Client: The target is the flavodoxin-like domain of CYP505E5, a self-sufficient cytochrome P450 monooxygenase from Aspergillus niger.

Target sequence: VSFFYGSNSGTCKALAHQLASNMMSRGYTTQKLAPLDNAVGNLPRDQPVIILTTTYDGQPTDDAKKFVAWLETGNVPSLQGISYAVFGCGHHDWTQTFYRIPILIDDLMHKAGATRLAPRGAANAAVSDLFSDLEAWEETSL

Starting minibinder: SFREEMIRAFRESLEVIAELIAENRRRMREHAGDPRLARHNANTDRILQEVYSRRQAQLERVLAQ

Backbone model:
Amino acid sequence: VSFFYGSNSGTCKALAHQLASNMMSRGYTTQKLAPLDNAVGNLPRDQPVIILTTTYDGQPTDDAKKFVAWLETGNVPSLQGISYAVFGCGHHDWTQTFYRIPILIDDLMHKAGATRLAPRGAANAAVSDLFSDLEAWEETSL
Amino acid sequence: SFREEMIRAFRESLEVIAELIAENRRRMREHAGDPRLARHNANTDRILQEVYSRRQAQLERVLAQ
Repeated sequence: VSFFYGSNSGTCKALAHQLASNMMSRGYTTQKLAPLDNAVGNLPRDQPVIILTTTYDGQPTDDAKKFVAWLETGNVPSLQGISYAVFGCGHHDWTQTFYRIPILIDDLMHKAGATRLAPRGAANAAVSDLFSDLEAWEETSL
Repeated sequence: SFREEMIRAFRESLEVIAELIAENRRRMREHAGDPRLARHNANTDRILQEVYSRRQAQLERVLAQ
């Protein structure tokens, strides 16, 4: 499994590590755990791709800006054969559009031909159950 | 072996999480006078500590096998 994260504060990076470790305990090898910008032109087809990211002030995080721009400009080759799932973190206090970037990535990857492994997961960091949301999503969907 | 791979991965992950904790604690000191950022950074510290504790427990379980 390859994990790509978008994180300014380190929260989604830490959650990516949490999910990767839980999945390793279930027998799934972590092939990559890297910033989303490292996925530009580098999405694997031979393994699942799990994306954990957030919206920062209505925009991608600093380590996801190239990835989002790549998807938005339409210069992406076909993503057919890529299997993926997206988990979005949000916080009501920071933005009125706190899930914008996870939704955008999910929509654009699907339009480019990638196959969803699971419905998009979501958590609100303003509430104390962020780990419960991630664990529930893993349990029901992954 | 897969067990050896898990041990290496969990140890590497603990180092990464420790670096994130240290980095966030610098932000907590830097922004202590901004109530909104102070609350956000304190919540980040709580999350990072929990991830660290969960990973440490996972490593201990694998080592005990």

Consultant: All structures and binding changes here are computed predictions, not measurements.

Client: The binder's N43, in helix 2, hydrogen-bonds to the backbone of target A125. Might N43→R be expected to bind more poorly?

Consultant: Yes, much poorer binding is expected. No reliable pose emerges, perhaps because this spot cannot accommodate a long, charged side chain.

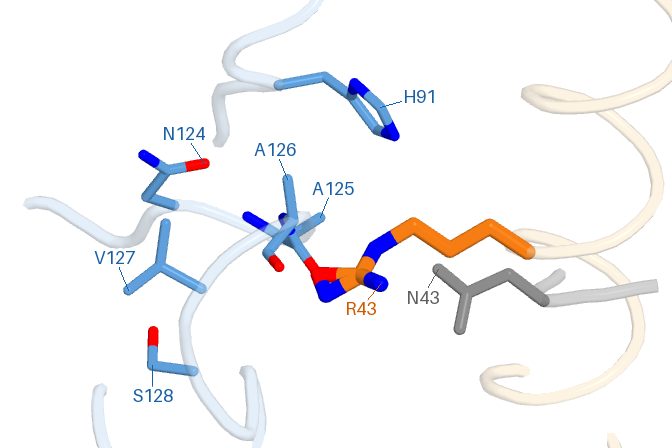
N43→R near target H91, A125 and V127, with the old side chain gray, the new one orange and target residues blue. Each close-up shows one of several predicted models, with close polar atoms joined by dashes; the description keeps to bonds found in a majority of the models.

Client: H40, also in helix 2, grazes target S9 and W94. What is your best estimate for H40→V?

Consultant: Binding is preserved, by this estimate. Valine rests against W94 without apparent benefit, so the starting design remains the incumbent.

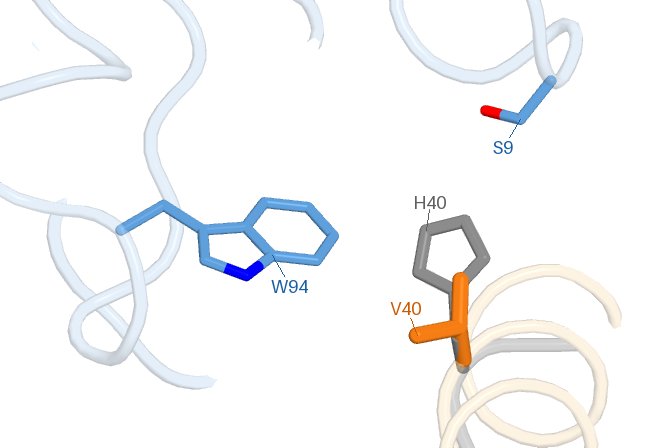
H40→V beside target S9 and W94.

Client: L48 in helix 2 just brushes target G10 and A14. Does binding survive L48→Q intact?

Consultant: No, it is predicted to weaken, and the pose becomes uncertain. Leucine may help pack the binder's own helices, a job that suits polar glutamine less well.

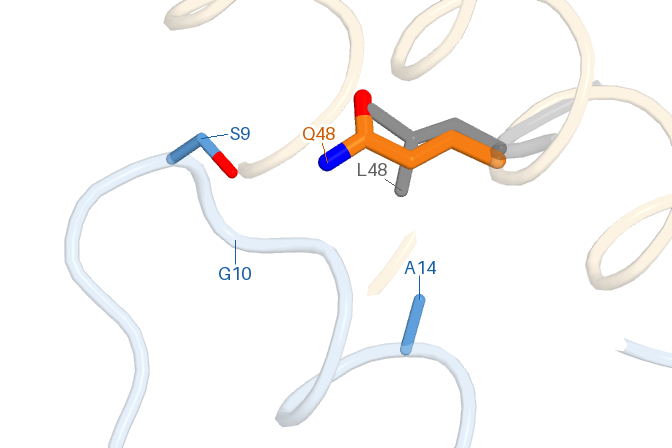
L48→Q near target S9, G10 and A14.

Client: Would N43→L, giving up that hydrogen bond to target A125, likely compromise the binder's hold?

Consultant: Unlikely; the predicted hold tightens greatly, making this the incumbent. Leucine lightly touches target H91, A125 and V127. The binder's R55 shifts its hydrogen bonds to target Q18 and N22, and its Q58 gains one to target S25. A nonpolar side chain may be easier to shield from water here, though such light contacts hardly explain so large a gain.

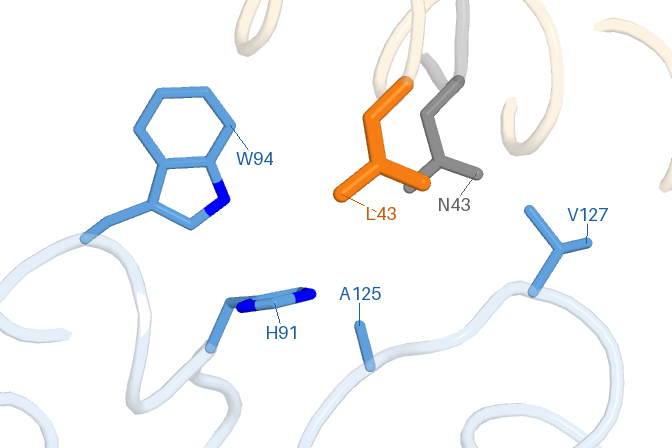
N43→L among target H91, W94, A125 and V127.

Client: T44 in helix 2 skims target S9 and T11. I'm worried T44→D might wreck binding. Should I be?

Consultant: Yes, binding is predicted to worsen sharply, with no dependable pose. Aspartate may be too enclosed here to keep its charge hydrated.

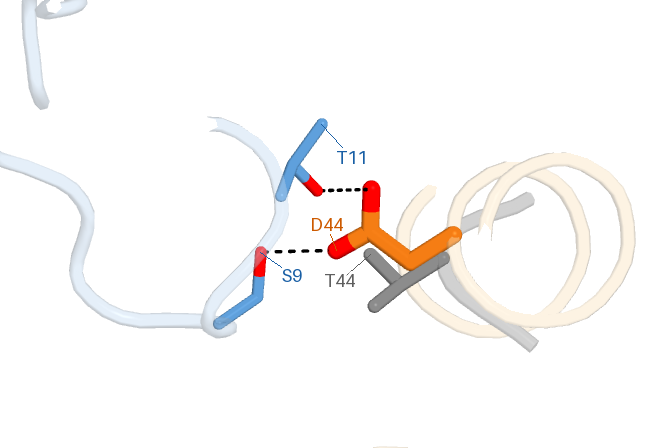
T44→D near target S9 and T11.

Client: F10 in helix 1 leans on target S21, while R55 in helix 2 contacts Q18, S21 and N22. Might F10→D with R55→W bind more poorly?

Consultant: Yes, far poorer binding is expected, and no convincing pose forms. Putting a charge in place of a packed ring could be responsible, as could tryptophan's bulk; this design cannot separate them.

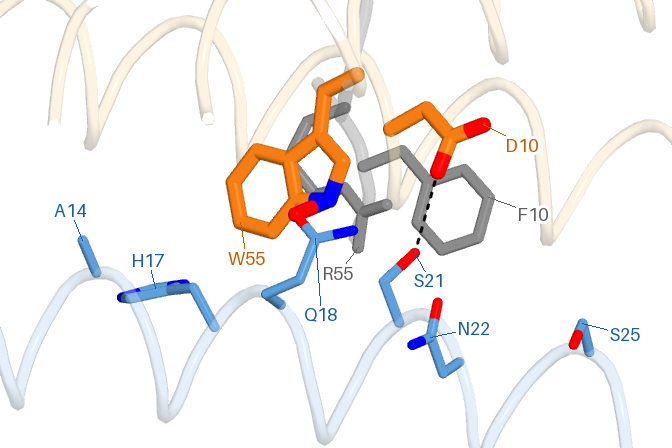
F10→D and R55→W with target H17, Q18, S21 and N22.

Client: Q58 in helix 2 hydrogen-bonds to target S25. Would you estimate that Q58→Y strengthens, weakens or preserves binding?

Consultant: Weakens it greatly, by this estimate. Tyrosine lies against S25 without the hydrogen bond, and the binder's E50 ends up near target D129, a like charge. The large ring may nudge the helix out of place.

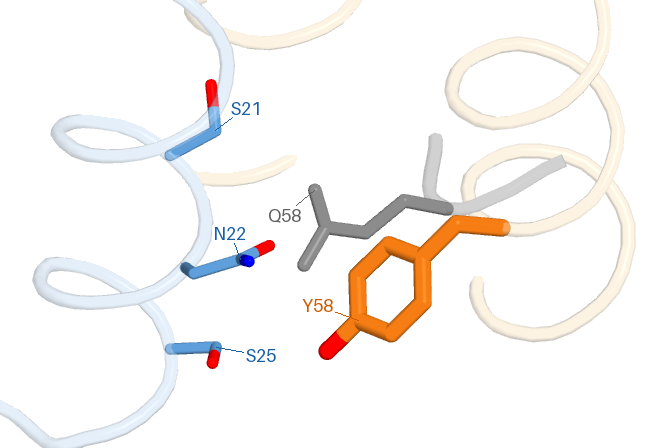
Q58→Y beside target S21, N22 and S25.

Client: E5 in helix 1 makes only glancing contact with target M24. Does binding survive E5→P?

Consultant: No, predicted binding falls steeply and the pose is unresolved. Proline lacks a backbone hydrogen-bond donor and probably distorts the stretch where the binder's F2 and M6 meet M24.

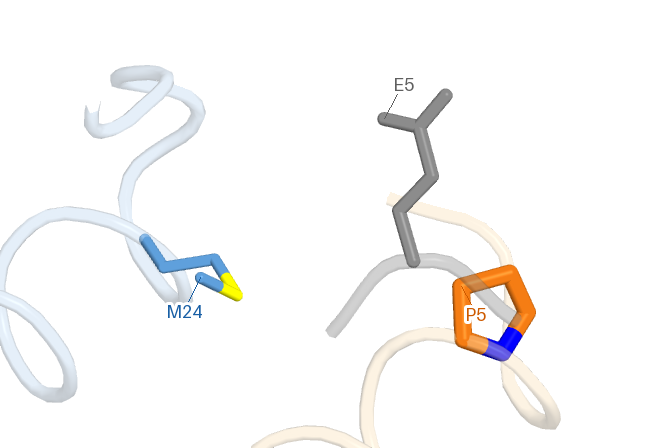
E5→P near target M24.

Client: R54 in helix 2 lies against target F131 and forms a salt bridge with E135. Would R54→L likely compromise the hold?

Consultant: Yes, the predicted hold is much looser. Leucine touches target Q18 instead, and binder E50 again approaches target D129. Arginine probably suits this site because its stem covers the aromatic ring while its tip pairs with the acid.

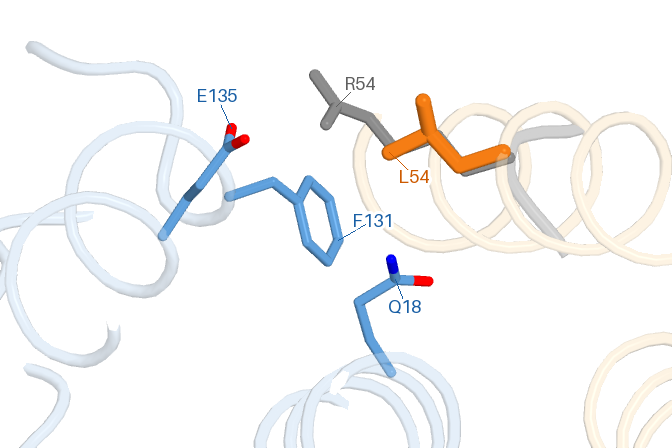
R54→L with target Q18, F131 and E135.

Client: In helix 1, S13 hydrogen-bonds to target H17, and L20 sits on G10 and K13. Should I worry about S13→T with L20→D?

Consultant: Yes, binding is predicted to worsen severely. The binder shifts, bringing its T13 to target Q18 and its D20 to target S9, while its F2 and M6 leave target M24. Replacing a packed leucine with a charge is a plausible cause, but neither change is isolated.

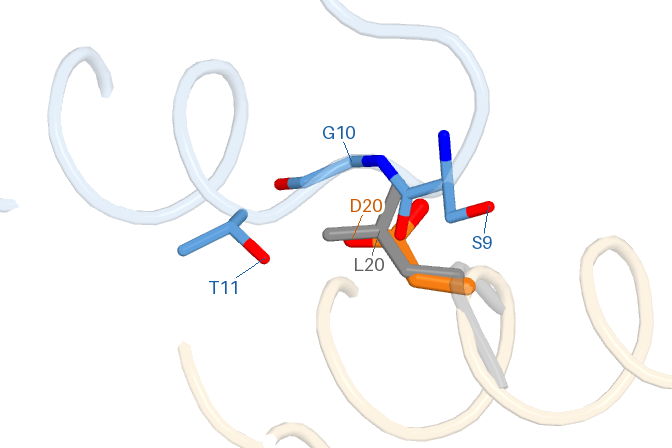
L20→D near target S9, G10 and T11, with the old binder laid onto the new pose.

Client: A9 in helix 1 touches target M24. Might A9→F be expected to bind more poorly?

Consultant: No; it should bind better in the model, and it becomes the incumbent, keeping L43. The ring reaches target A20, S21, M24, T30 and L33, apparently filling a largely nonpolar hollow that alanine leaves empty.

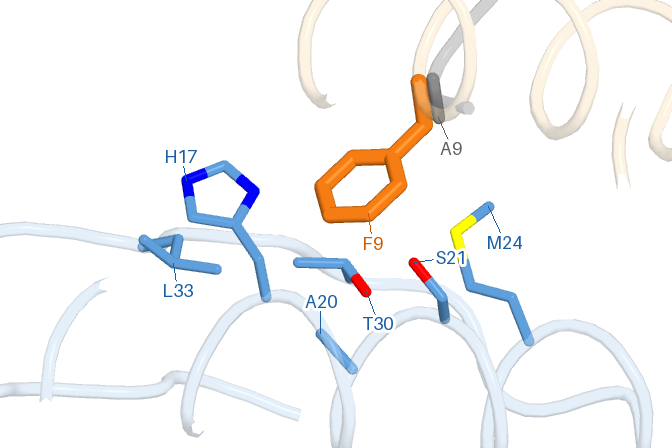
A9→F among target A20, S21, M24, T30 and L33.

Client: The incumbent's L43 only brushes target A125. What is your estimate for L43→M?

Consultant: Predicted binding is preserved, and leucine stays. Methionine settles against target H91 and A125 with no clear gain. Since both do well, nonpolar character seems to matter more than exact shape.

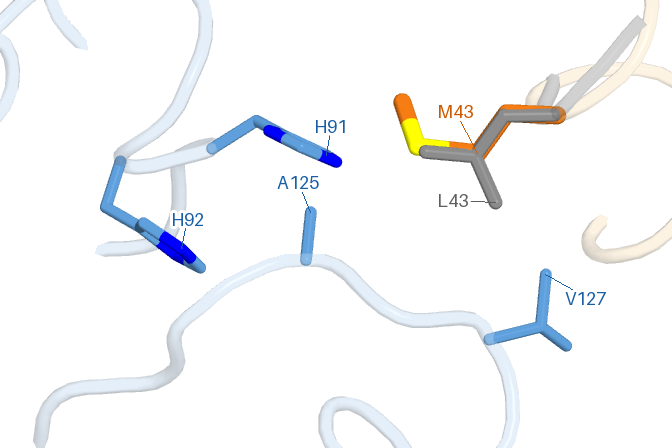
L43→M near target H91, A125 and V127.

Client: The binder's F9 occupies the hollow by target M24 and L33. Does binding survive F9→Y intact?

Consultant: No, it is predicted to weaken. Tyrosine hydrogen-bonds to target H17 but loses A20 and L33, and the binder's S13, V16 and L20 each lose a contact. Accommodating the hydroxyl seems to cost more packing than the new bond repays.

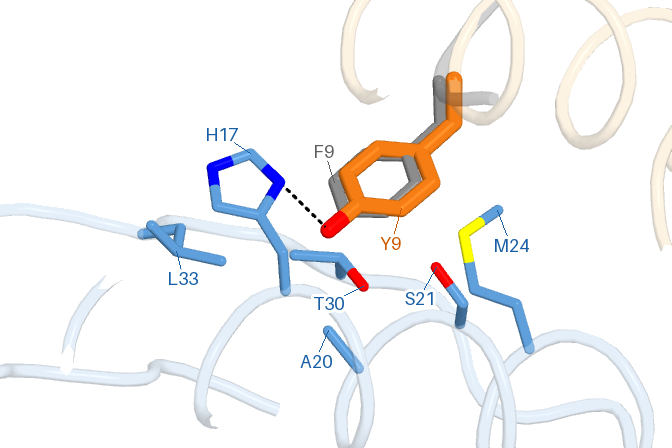
F9→Y among target H17, A20, M24 and L33.

Client: I47 in helix 2 nestles against target T11, L130 and F131. Would I47→R likely compromise the hold?

Consultant: Yes, the modelled hold loosens drastically. Arginine finds no lasting partner, and the binder's E50 and R54 both lose target F131. This hydrophobic patch probably rejects the charge, unseating neighboring residues too.

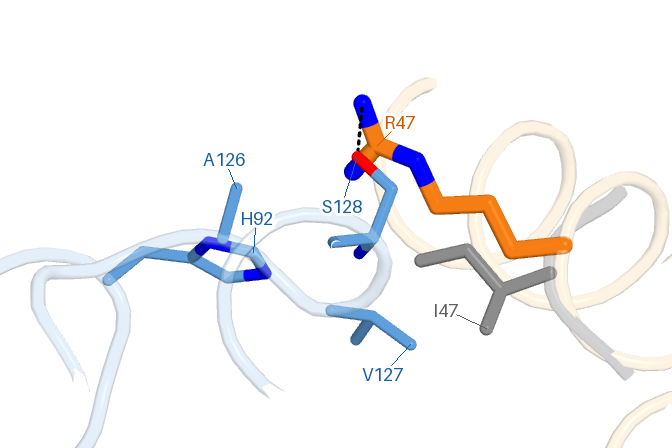
I47→R near target H92, A126, V127 and S128, with the old binder laid onto the new pose.

Client: In helix 2, R55 now hydrogen-bonds to target Q18 and S21, and Q58 to N22 and S25. I'm worried R55→I with Q58→L might wreck binding. Should I be?

Consultant: No, the pair is predicted to enhance it, and both join the incumbent. Isoleucine rests on target H17 and Q18, and leucine on S21. Exposed hydrogen bonds compete with water, so compact nonpolar packing may be worth more, though neither change can be credited alone.

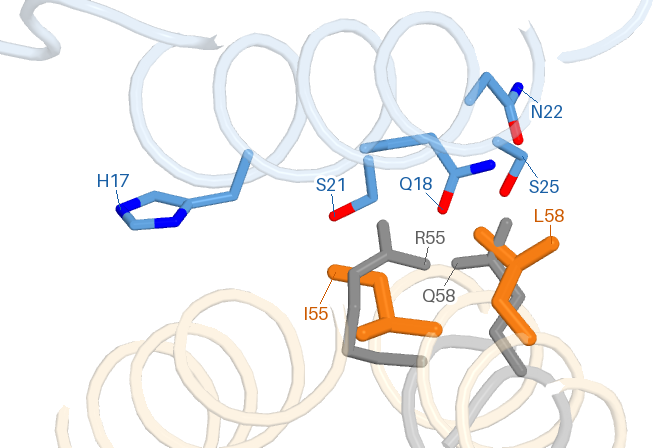
R55→I and Q58→L along target H17, Q18, S21, N22 and S25.

Client: R27 in helix 1 hydrogen-bonds to the backbone of target S9. Might R27→W bind more poorly?

Consultant: No; predicted binding is similar, and the incumbent stands. Tryptophan makes no persistent contact, suggesting that the hydrogen bond contributes little.

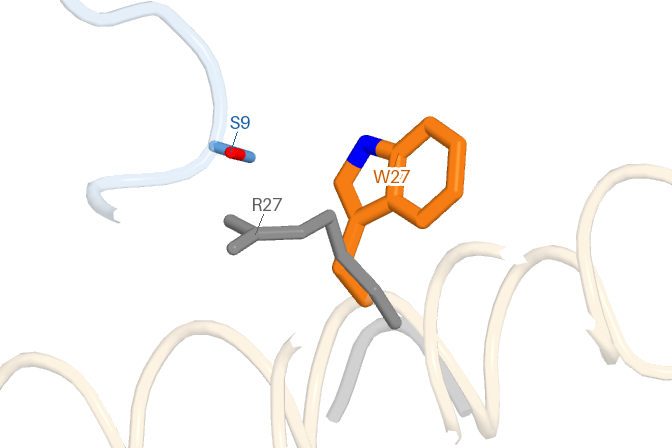
R27→W near target S9.

Client: L37 in helix 2 has no regular contact with the target. How do you estimate L37→Y affects binding?

Consultant: Preserves it, by this estimate, so the change is not kept. Tyrosine also stays clear of the target, which probably explains the indifference.

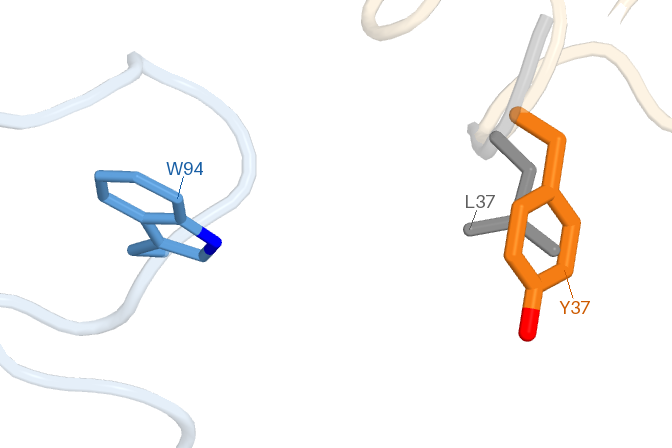
L37→Y with target W94.

Client: Which design is best overall?

Consultant: The one carrying A9→F, N43→L, R55→I and Q58→L. It is predicted to bind far better than the start, with a confidently modelled interface.

Final sequence: SFREEMIRFFRESLEVIAELIAENRRRMREHAGDPRLARHNALTDRILQEVYSRIQALLERVLAQ

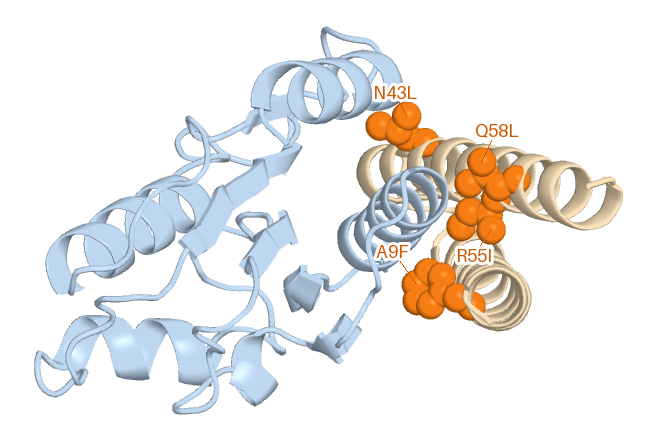
The final complex, with the target pale blue, the binder pale orange and side chains that differ from the start as orange spheres.

Client: What does this target want from a binder?

Consultant: The predictions favor two helices laying mostly nonpolar side chains along the target helix from T11 to S25 and over L130 and F131. On binder helix 1, they favor phenylalanine over alanine or tyrosine at 9, joining F2 and M6 around target M24. F10, S13, V16, I17 and L20 continue that face, though their individual worth is unresolved.

On helix 2, they favor leucine or methionine at 43, isoleucine at 47 against the hydrophobic patch, and arginine at 54 for target F131 and E135. Isoleucine at 55 and leucine at 58 are favored as a pair. Binder positions 27, 37 and 40 tolerate the changes tried.

They disfavor arginine at 43 or 47, aspartate at 44, glutamine at 48, tyrosine at 58 and proline at 5, as well as the pairs F10→D with R55→W and S13→T with L20→D. Light contact does not make a position safe to change, and an added hydrogen bond may not repay lost packing.